Interviewer: The target is a protein dehydratase from Halobacteria, with this sequence: MTDLGEETRYLEDIEEGTIRCGETEVTADDIVEFGEQFDPLPIHTDPEAAAESRYDGIIASGYHTLSLSVRLLVDAVRSKRAVVAGVGIDDVRWHAPVRPGDTITVETTVLGTRPSESDPSVGVVHERIVAKKRDGTEVLTLENHELVERRDPDVDTAAADSAPGTGR

The starting minibinder is: SEALERLVRELAGRIEDEEVRQAFVKDMERALRNAPPSKTPEALAKRIRTTYKYYDRKSRKAEAAAAQ

A model of the two together, with the target as the first chain:
């Protein structure tokens, strides 16, 4: 295998397209633990109260599903990019409950990249993230924007009389 | 720890539906295996008892449906 430096993907190496990430099972214990720490509504933490709710049992916090999705994205994709920081997340939507025993998988689709106008050493990756159950039910969608280092920022700086374009 | 494993076995014995019991044991074995060193035995016991309530209710629901 090549070393990490040769495997690292910079802005110019990231192409449009869909990448399937791994999967994770969500258990009742996981749901309760996350809920108690971060979203302690009875539907996430109290099996007896949740059974009386419209959900007929505990369901994962939406933030739990988001966090799991990020973990799968990190393991499959982000750990291999020259990531600087997250810029923002748009249009987060939760479409279906996640229940104990569900297995969640994630896809990310790179919609495009653009160089930063204010810092020629970085650019933004714009991608759509979809989390699904094994049966194909979408549970979470969002659009993600993250800063990634450019491989050759000096090329665009040397062309100073032109507006910065895509780093191709 | 041995005490937490004994608690899991004790509560599993109260779950009548075999598939639900096996799911409870699997869930708890994963939780104990993955617990960070900072979790106290008391915190883990509380998690086990709370999670047991979920599986116990699921088992009772399955038994009630089979009795119809």

Designer: Every structure and binding outcome discussed here is computed, not measured.

Interviewer: What happens when the binder takes K39R+R57E?

Designer: Predicted affinity is lower, so the starting design remains our template, the best design so far. Its Lys39 forms a salt bridge with target Glu33, while its Arg57 lies against target Ala51 and pairs with Glu52. The variant cannot be placed reliably. A glutamate near Glu52 may be repelled, but this round cannot separate the two mutations.

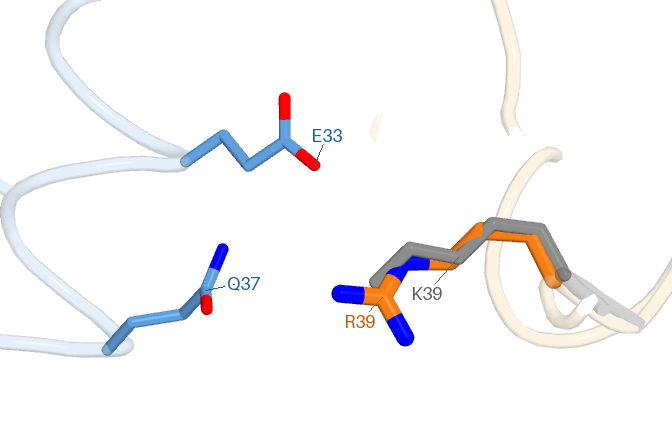
K39R is overlaid on the template's pose near target Glu33 and Gln37, with the old side chain gray, the new one orange and target residues blue. Here and below, any dashes link polar atoms that lie close in one sampled model; the text follows the consensus of the predictions, so the two can differ.

Interviewer: How does T51V fare?

Designer: It is far superior by the score and becomes the template. In the binder's third helix, Thr51 touches target Asp29 and hydrogen-bonds to it. Valine, similar in size but nonpolar, keeps the touch without the bond. Binder Ala31 now meets Asp29, and binder Arg47 settles against target Asp29 and Val32, though binder Thr50 loses Val32. I infer that snug packing is worth more here than the hydroxyl.

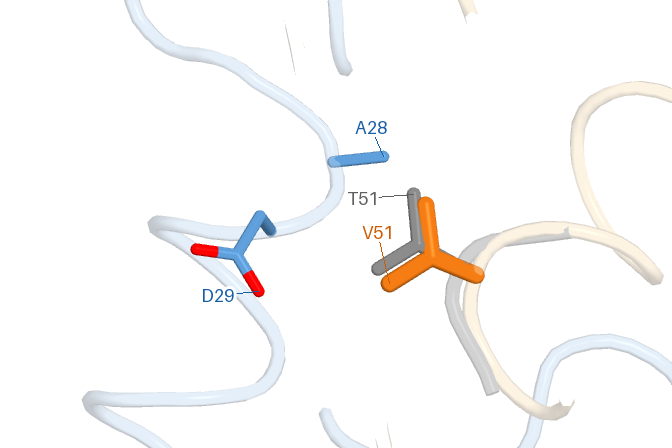
T51V is shown beside target Ala28 and Asp29.

Interviewer: What about Y54M, in the same helix?

Designer: It is expected to hurt, so tyrosine stays. Its ring sits among target Ala28, Pro47, Ile58 and Pro100. Methionine reaches all of these plus Val32, and binder Lys53 gains a salt bridge to target Glu48, so the contacts alone don't explain the loss. Perhaps a flat, rigid ring suits this nonpolar patch better than a flexible chain.

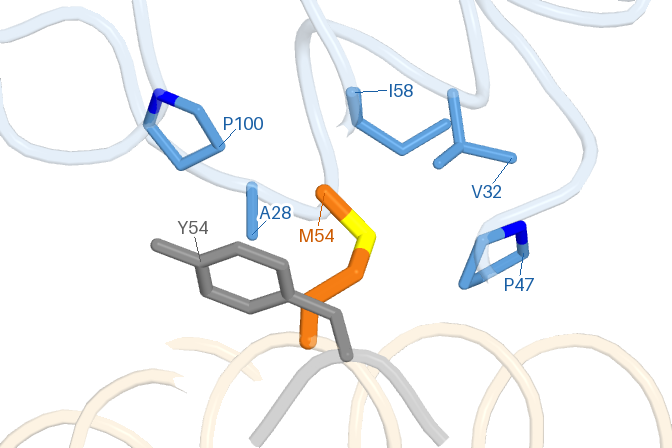
Y54M appears among target Ala28, Val32, Pro47, Ile58 and Pro100.

Interviewer: And D27S+Y55E?

Designer: That variant is much less likely to bind, by the model. In the template's second helix, Asp27 hydrogen-bonds to target Thr27 and the backbone of Ala28 and Asp29, while binder Tyr55 rests on Ala28. No dependable pose emerges after the change. Serine may be too short for those bonds, and glutamate may fit poorly against alanine; either or both could be responsible.

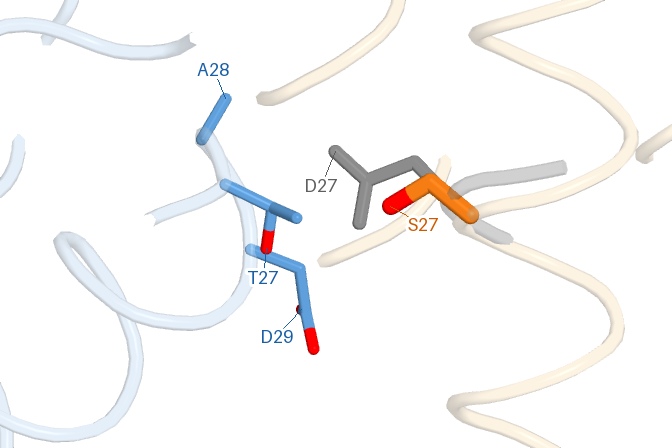
D27S is overlaid on the template's pose beside target Thr27, Ala28 and Asp29.

Interviewer: What does R47A do?

Designer: It lowers predicted affinity sharply. Arg47 extends from the binder's third helix across target Asp29, Val32 and Glu33, forming salt bridges with Asp29, Glu33 and Glu36. Alanine only grazes Asp29. The likely cost is the loss of both a long packing surface and a positive charge facing an acidic target helix.

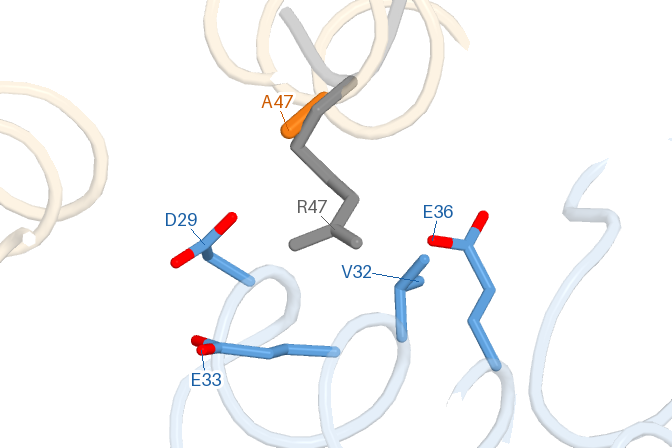
R47A is shown with target Asp29, Val32, Glu33 and Glu36.

Interviewer: How about G13A, in the first helix?

Designer: The score is essentially unchanged, and the template keeps glycine. Neither residue makes lasting contact with the target. Alanine generally favors a helix more than glycine does, but no benefit is apparent here.

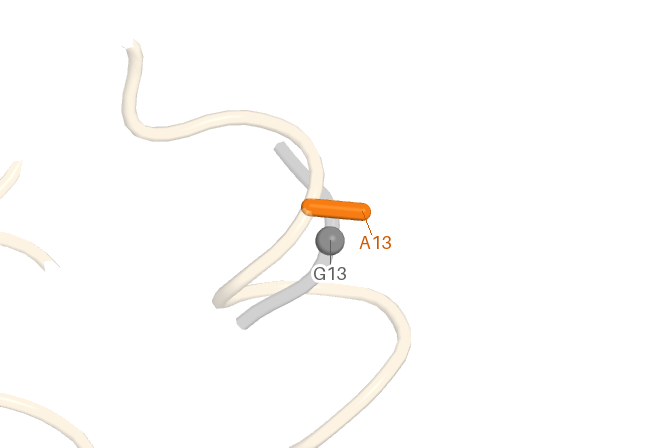
G13A is shown with no target residue close enough to draw.

Interviewer: What comes of K39W+S59N?

Designer: The pair is inferior by the score. Lys39, in a binder loop, gives up its salt bridge to target Glu33, which tryptophan merely brushes. Binder position 59 has no stable target contact as serine or asparagine. The missing charge pair is a plausible cause, though asparagine could also unsettle the third helix.

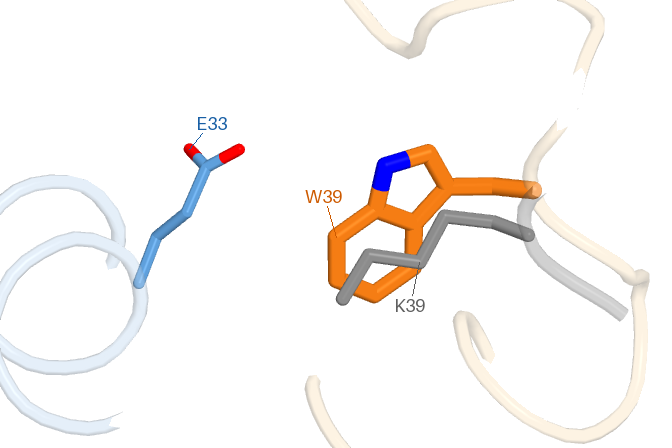
K39W appears next to target Glu33.

Interviewer: And the round with T50W+Y55W?

Designer: It is expected to hurt badly. In the template, Thr50 leans on target Pro47 and Tyr55 on target Ala28. With both tryptophans, the model finds no convincing placement. Crowding by the larger rings is a reasonable guess, but I can't assign it to either position.

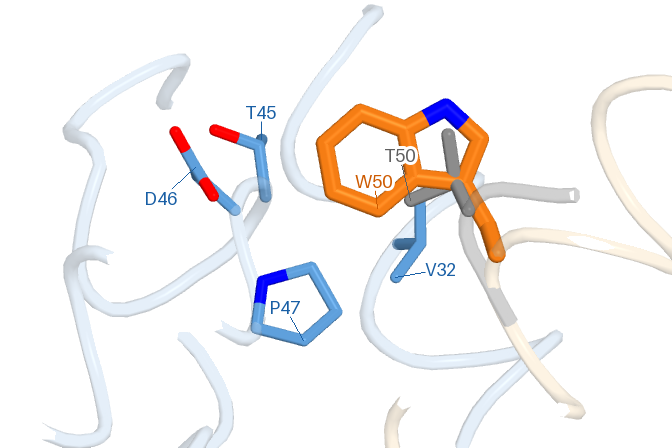
T50W is shown near target Val32, Thr45, Asp46 and Pro47.

Interviewer: Where does M28L leave things?

Designer: Predicted affinity is about level, so methionine stays. Binder Met28 touches target Asp29 from the second helix, whereas leucine holds no consistent contact. That touch seems to contribute little.

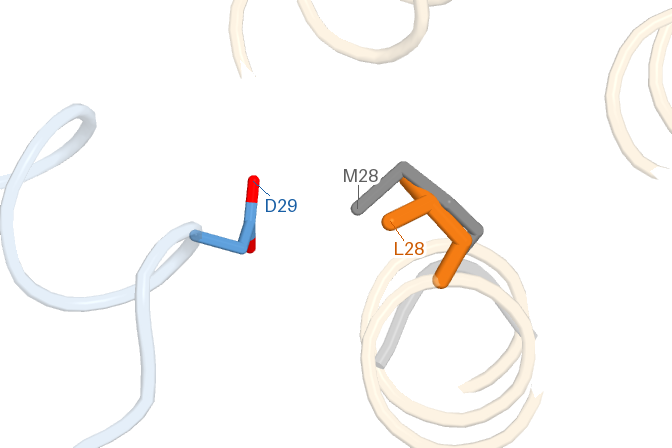
M28L appears beside target Asp29.

Interviewer: What is the result for D27H?

Designer: By the model, binding becomes far less likely. The variant has no trustworthy pose, and this time binder Asp27 is changed alone. Although it sits near the like charge of target Asp29, its compact carboxylate can accept hydrogen bonds from Thr27 and from the backbone where the target helix begins. Histidine probably cannot reproduce that arrangement, a reading that also fits the serine round.

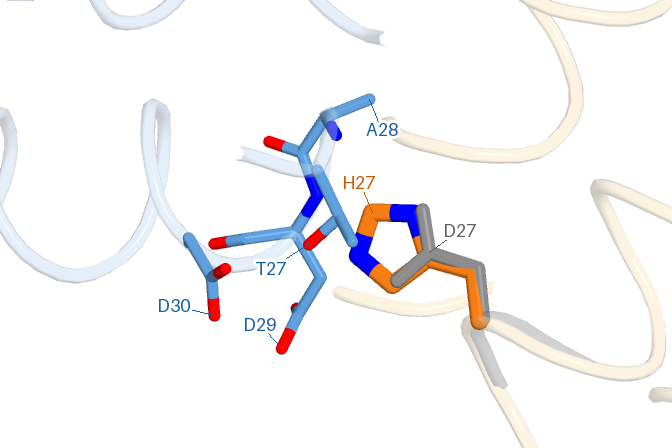
D27H is overlaid on the template's pose near target Thr27, Ala28, Asp29 and Asp30.

Interviewer: How does Y54H compare?

Designer: It roughly ties by the score, and Tyr54 is retained. Histidine keeps target Ala28, Pro47 and Pro100 but misses Ile58. Elsewhere, binder Thr50 picks up target Val32, and binder Lys53 pairs with target Glu48. Set beside methionine, this suggests that a ring matters more than reaching every neighbor.

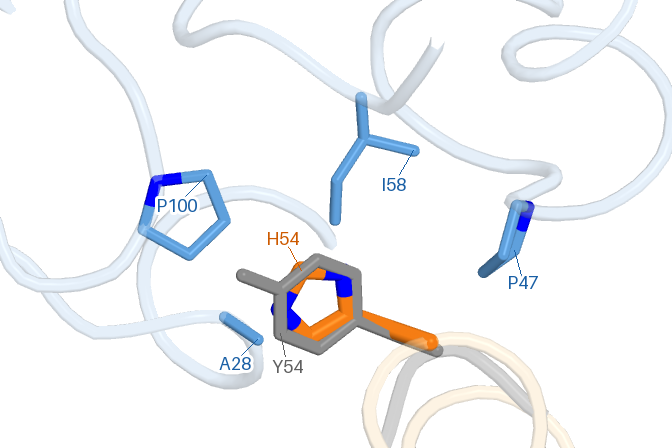
Y54H is shown among target Ala28, Pro47, Ile58 and Pro100.

Interviewer: What about R30K+A31G, in the second helix?

Designer: Predicted affinity is higher, and both mutations join T51V in the template. Binder Lys30 preserves the salt bridge that arginine makes with target Asp30. Gly31 has only a glancing contact with target Asp29, where alanine packs against it, and binder Thr50 regains target Val32. Smaller side chains may let the helices seat more comfortably, but neither mutation can take the credit alone.

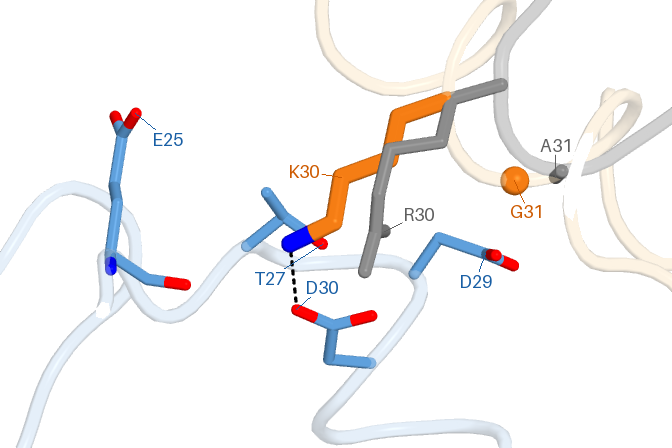
R30K+A31G appears with target Glu25, Thr27, Asp29 and Asp30.

Interviewer: What does K26N do to that template?

Designer: It is expected to make little difference and isn't carried forward. Binder Lys26 forms a salt bridge with target Glu25, on a strand. Asparagine has no regular partner, while binder Lys53 gains contact with target Pro47. The bridge appears dispensable.

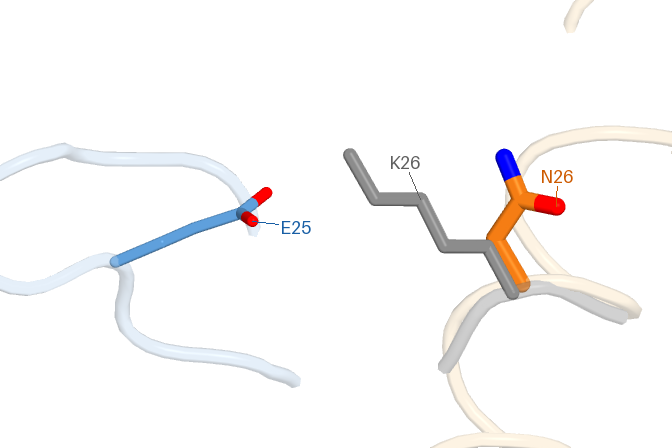
K26N is shown near target Glu25.

Interviewer: And K26Y?

Designer: Binding is about as likely as before, by the model, so lysine stays. Tyrosine lies against target Glu25 and hydrogen-bonds to it. Meanwhile, salt bridges disappear between binder Lys30 and target Asp30, and between binder Arg57 and target Asp56. The gains and losses may cancel, or all may be minor.

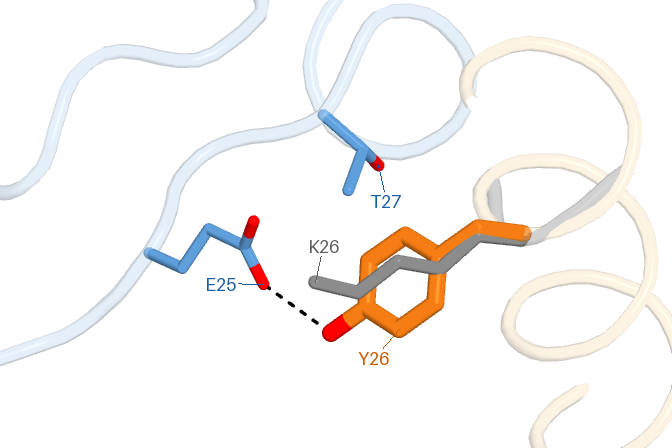
K26Y appears beside target Glu25 and Thr27.

Interviewer: How does K30Q+Y54E turn out?

Designer: It is far inferior by the score. With no reliable pose, I can only reason from the template. Glutamine removes the charge that pairs with target Asp30, and glutamate puts a charge where a ring meets target Ala28, Pro47, Ile58 and Pro100. Burying that charge would probably be costly, but the two effects aren't separated.

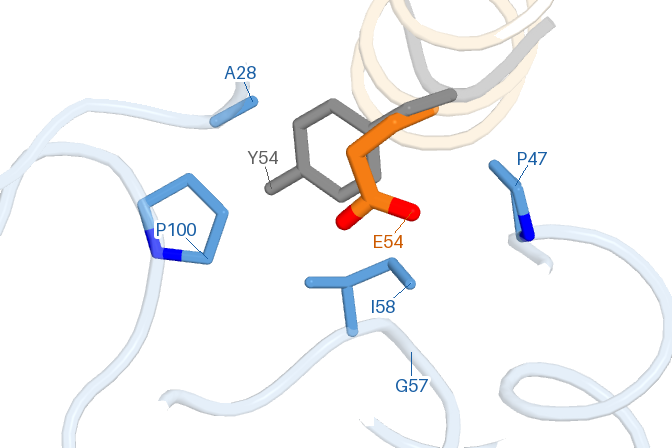
Y54E is shown with target Ala28, Pro47, Gly57, Ile58 and Pro100.

Interviewer: What happens with R47F?

Designer: Predicted affinity is much lower. The model cannot settle on a bound arrangement. Phenylalanine offers bulk, but it cannot replace arginine's salt bridges to target Asp29, Glu33 and Glu36. Since both a small and a large nonpolar residue fare poorly, the site probably needs positive charge on a long, flexible side chain.

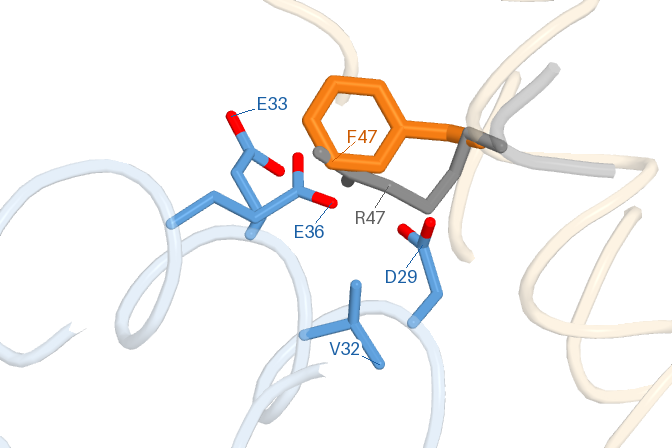
R47F appears near target Asp29, Val32, Glu33 and Glu36.

Interviewer: And R57I?

Designer: It is expected to help, and it enters the template. Arg57, in the binder's third helix, touches target Ala51 and at this stage pairs with target Asp56. Isoleucine gives up that bridge but nestles against target Pro47, Glu48 and Ala51, and binder Lys53 also meets Pro47. Broader nonpolar packing seems to outweigh an ion pair here.

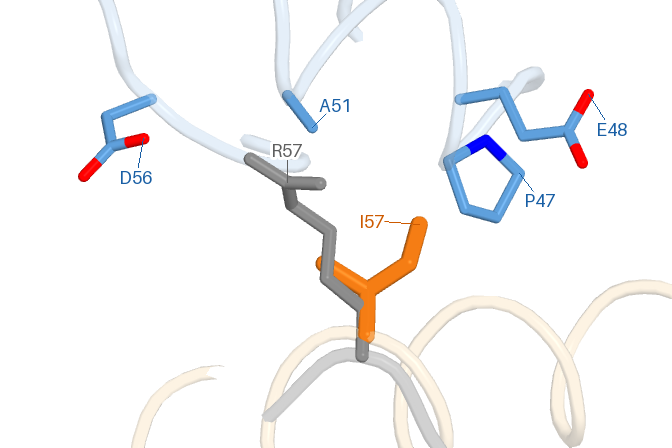
R57I is shown with target Pro47, Glu48, Ala51 and Asp56.

Interviewer: How does K26R fare?

Designer: The score hardly moves, and the template is unchanged. Arginine keeps the positive charge, yet does not maintain lysine's bridge to target Glu25 or find another partner. Like asparagine and tyrosine, it points to a tolerant position.

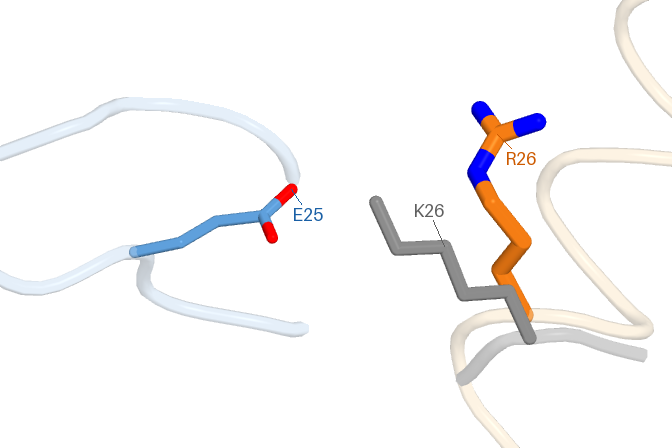
K26R appears near target Glu25.

Interviewer: What about G31R?

Designer: The model makes it less likely to bind, so glycine stays. Binder Gly31 scarcely reaches target Asp29, whereas arginine presses against it and bridges to both Asp29 and Glu33. However, binder Asp27 and Val51 lose their packing against target Ala28, and binder Lys26 loses target Glu25. The bulk may nudge the binder out of its seat, consistent with small residues being accommodated here.

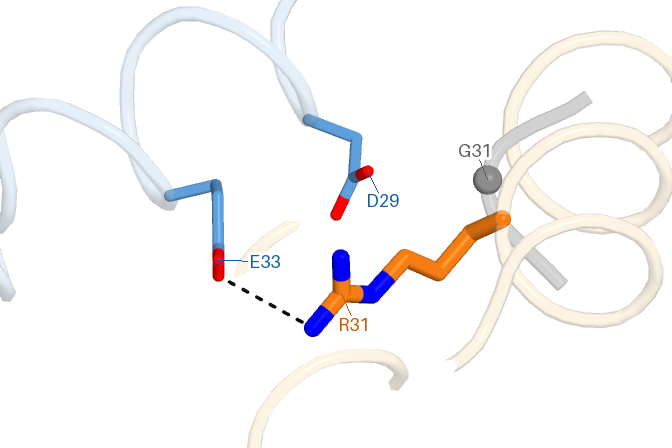
G31R is shown beside target Asp29 and Glu33.

Interviewer: Which design is best overall?

Designer: The one carrying R30K+A31G+T51V+R57I. It is far superior to the start by the score, and its interface is predicted with confidence.

Its sequence is: SEALERLVRELAGRIEDEEVRQAFVKDMEKGLRNAPPSKTPEALAKRIRTVYKYYDIKSRKAEAAAAQ

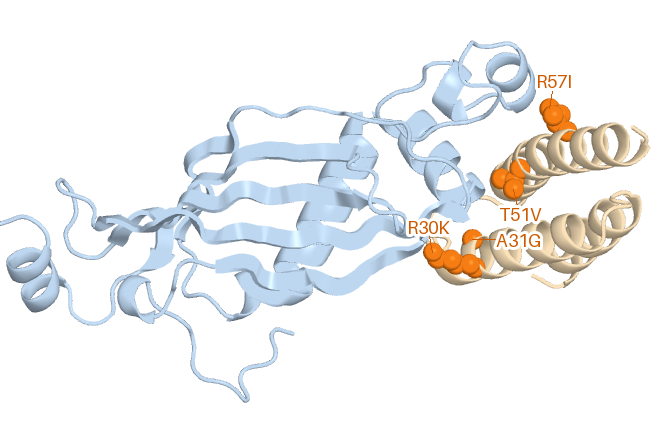
The final complex shows the target in pale blue and the binder in pale orange, with side chains that differ from the start as orange spheres.

Interviewer: So what does this target want from a binder?

Designer: The predictions favor two polar anchors on the binder. Arg47 supplies a long, positive side chain across target Asp29, Glu33 and Glu36. Asp27 supplies a compact hydrogen-bond acceptor for target Thr27 and the adjoining backbone.

Alongside these, they favor close packing from the third helix: valine at 51 against target Ala28 and Asp29, a ring such as tyrosine or histidine at 54 among target Ala28, Pro47 and Pro100, and isoleucine at 57 against target Pro47, Glu48 and Ala51. Binder position 31 is best kept small. Lysines at 30 and 39 complement target Asp30 and Glu33, though their evidence comes only from paired mutations. Binder positions 13, 26 and 28 tolerate the substitutions tried.

The predictions argue against replacing either anchor, putting methionine at 54 or putting arginine at 31. With less certainty about the individual culprit, they also disfavor glutamate at 54, 55 or 57 and tryptophans at 50 and 55. Even on this acidic surface, an extra salt bridge is not expected to help if it comes at the expense of the surrounding fit.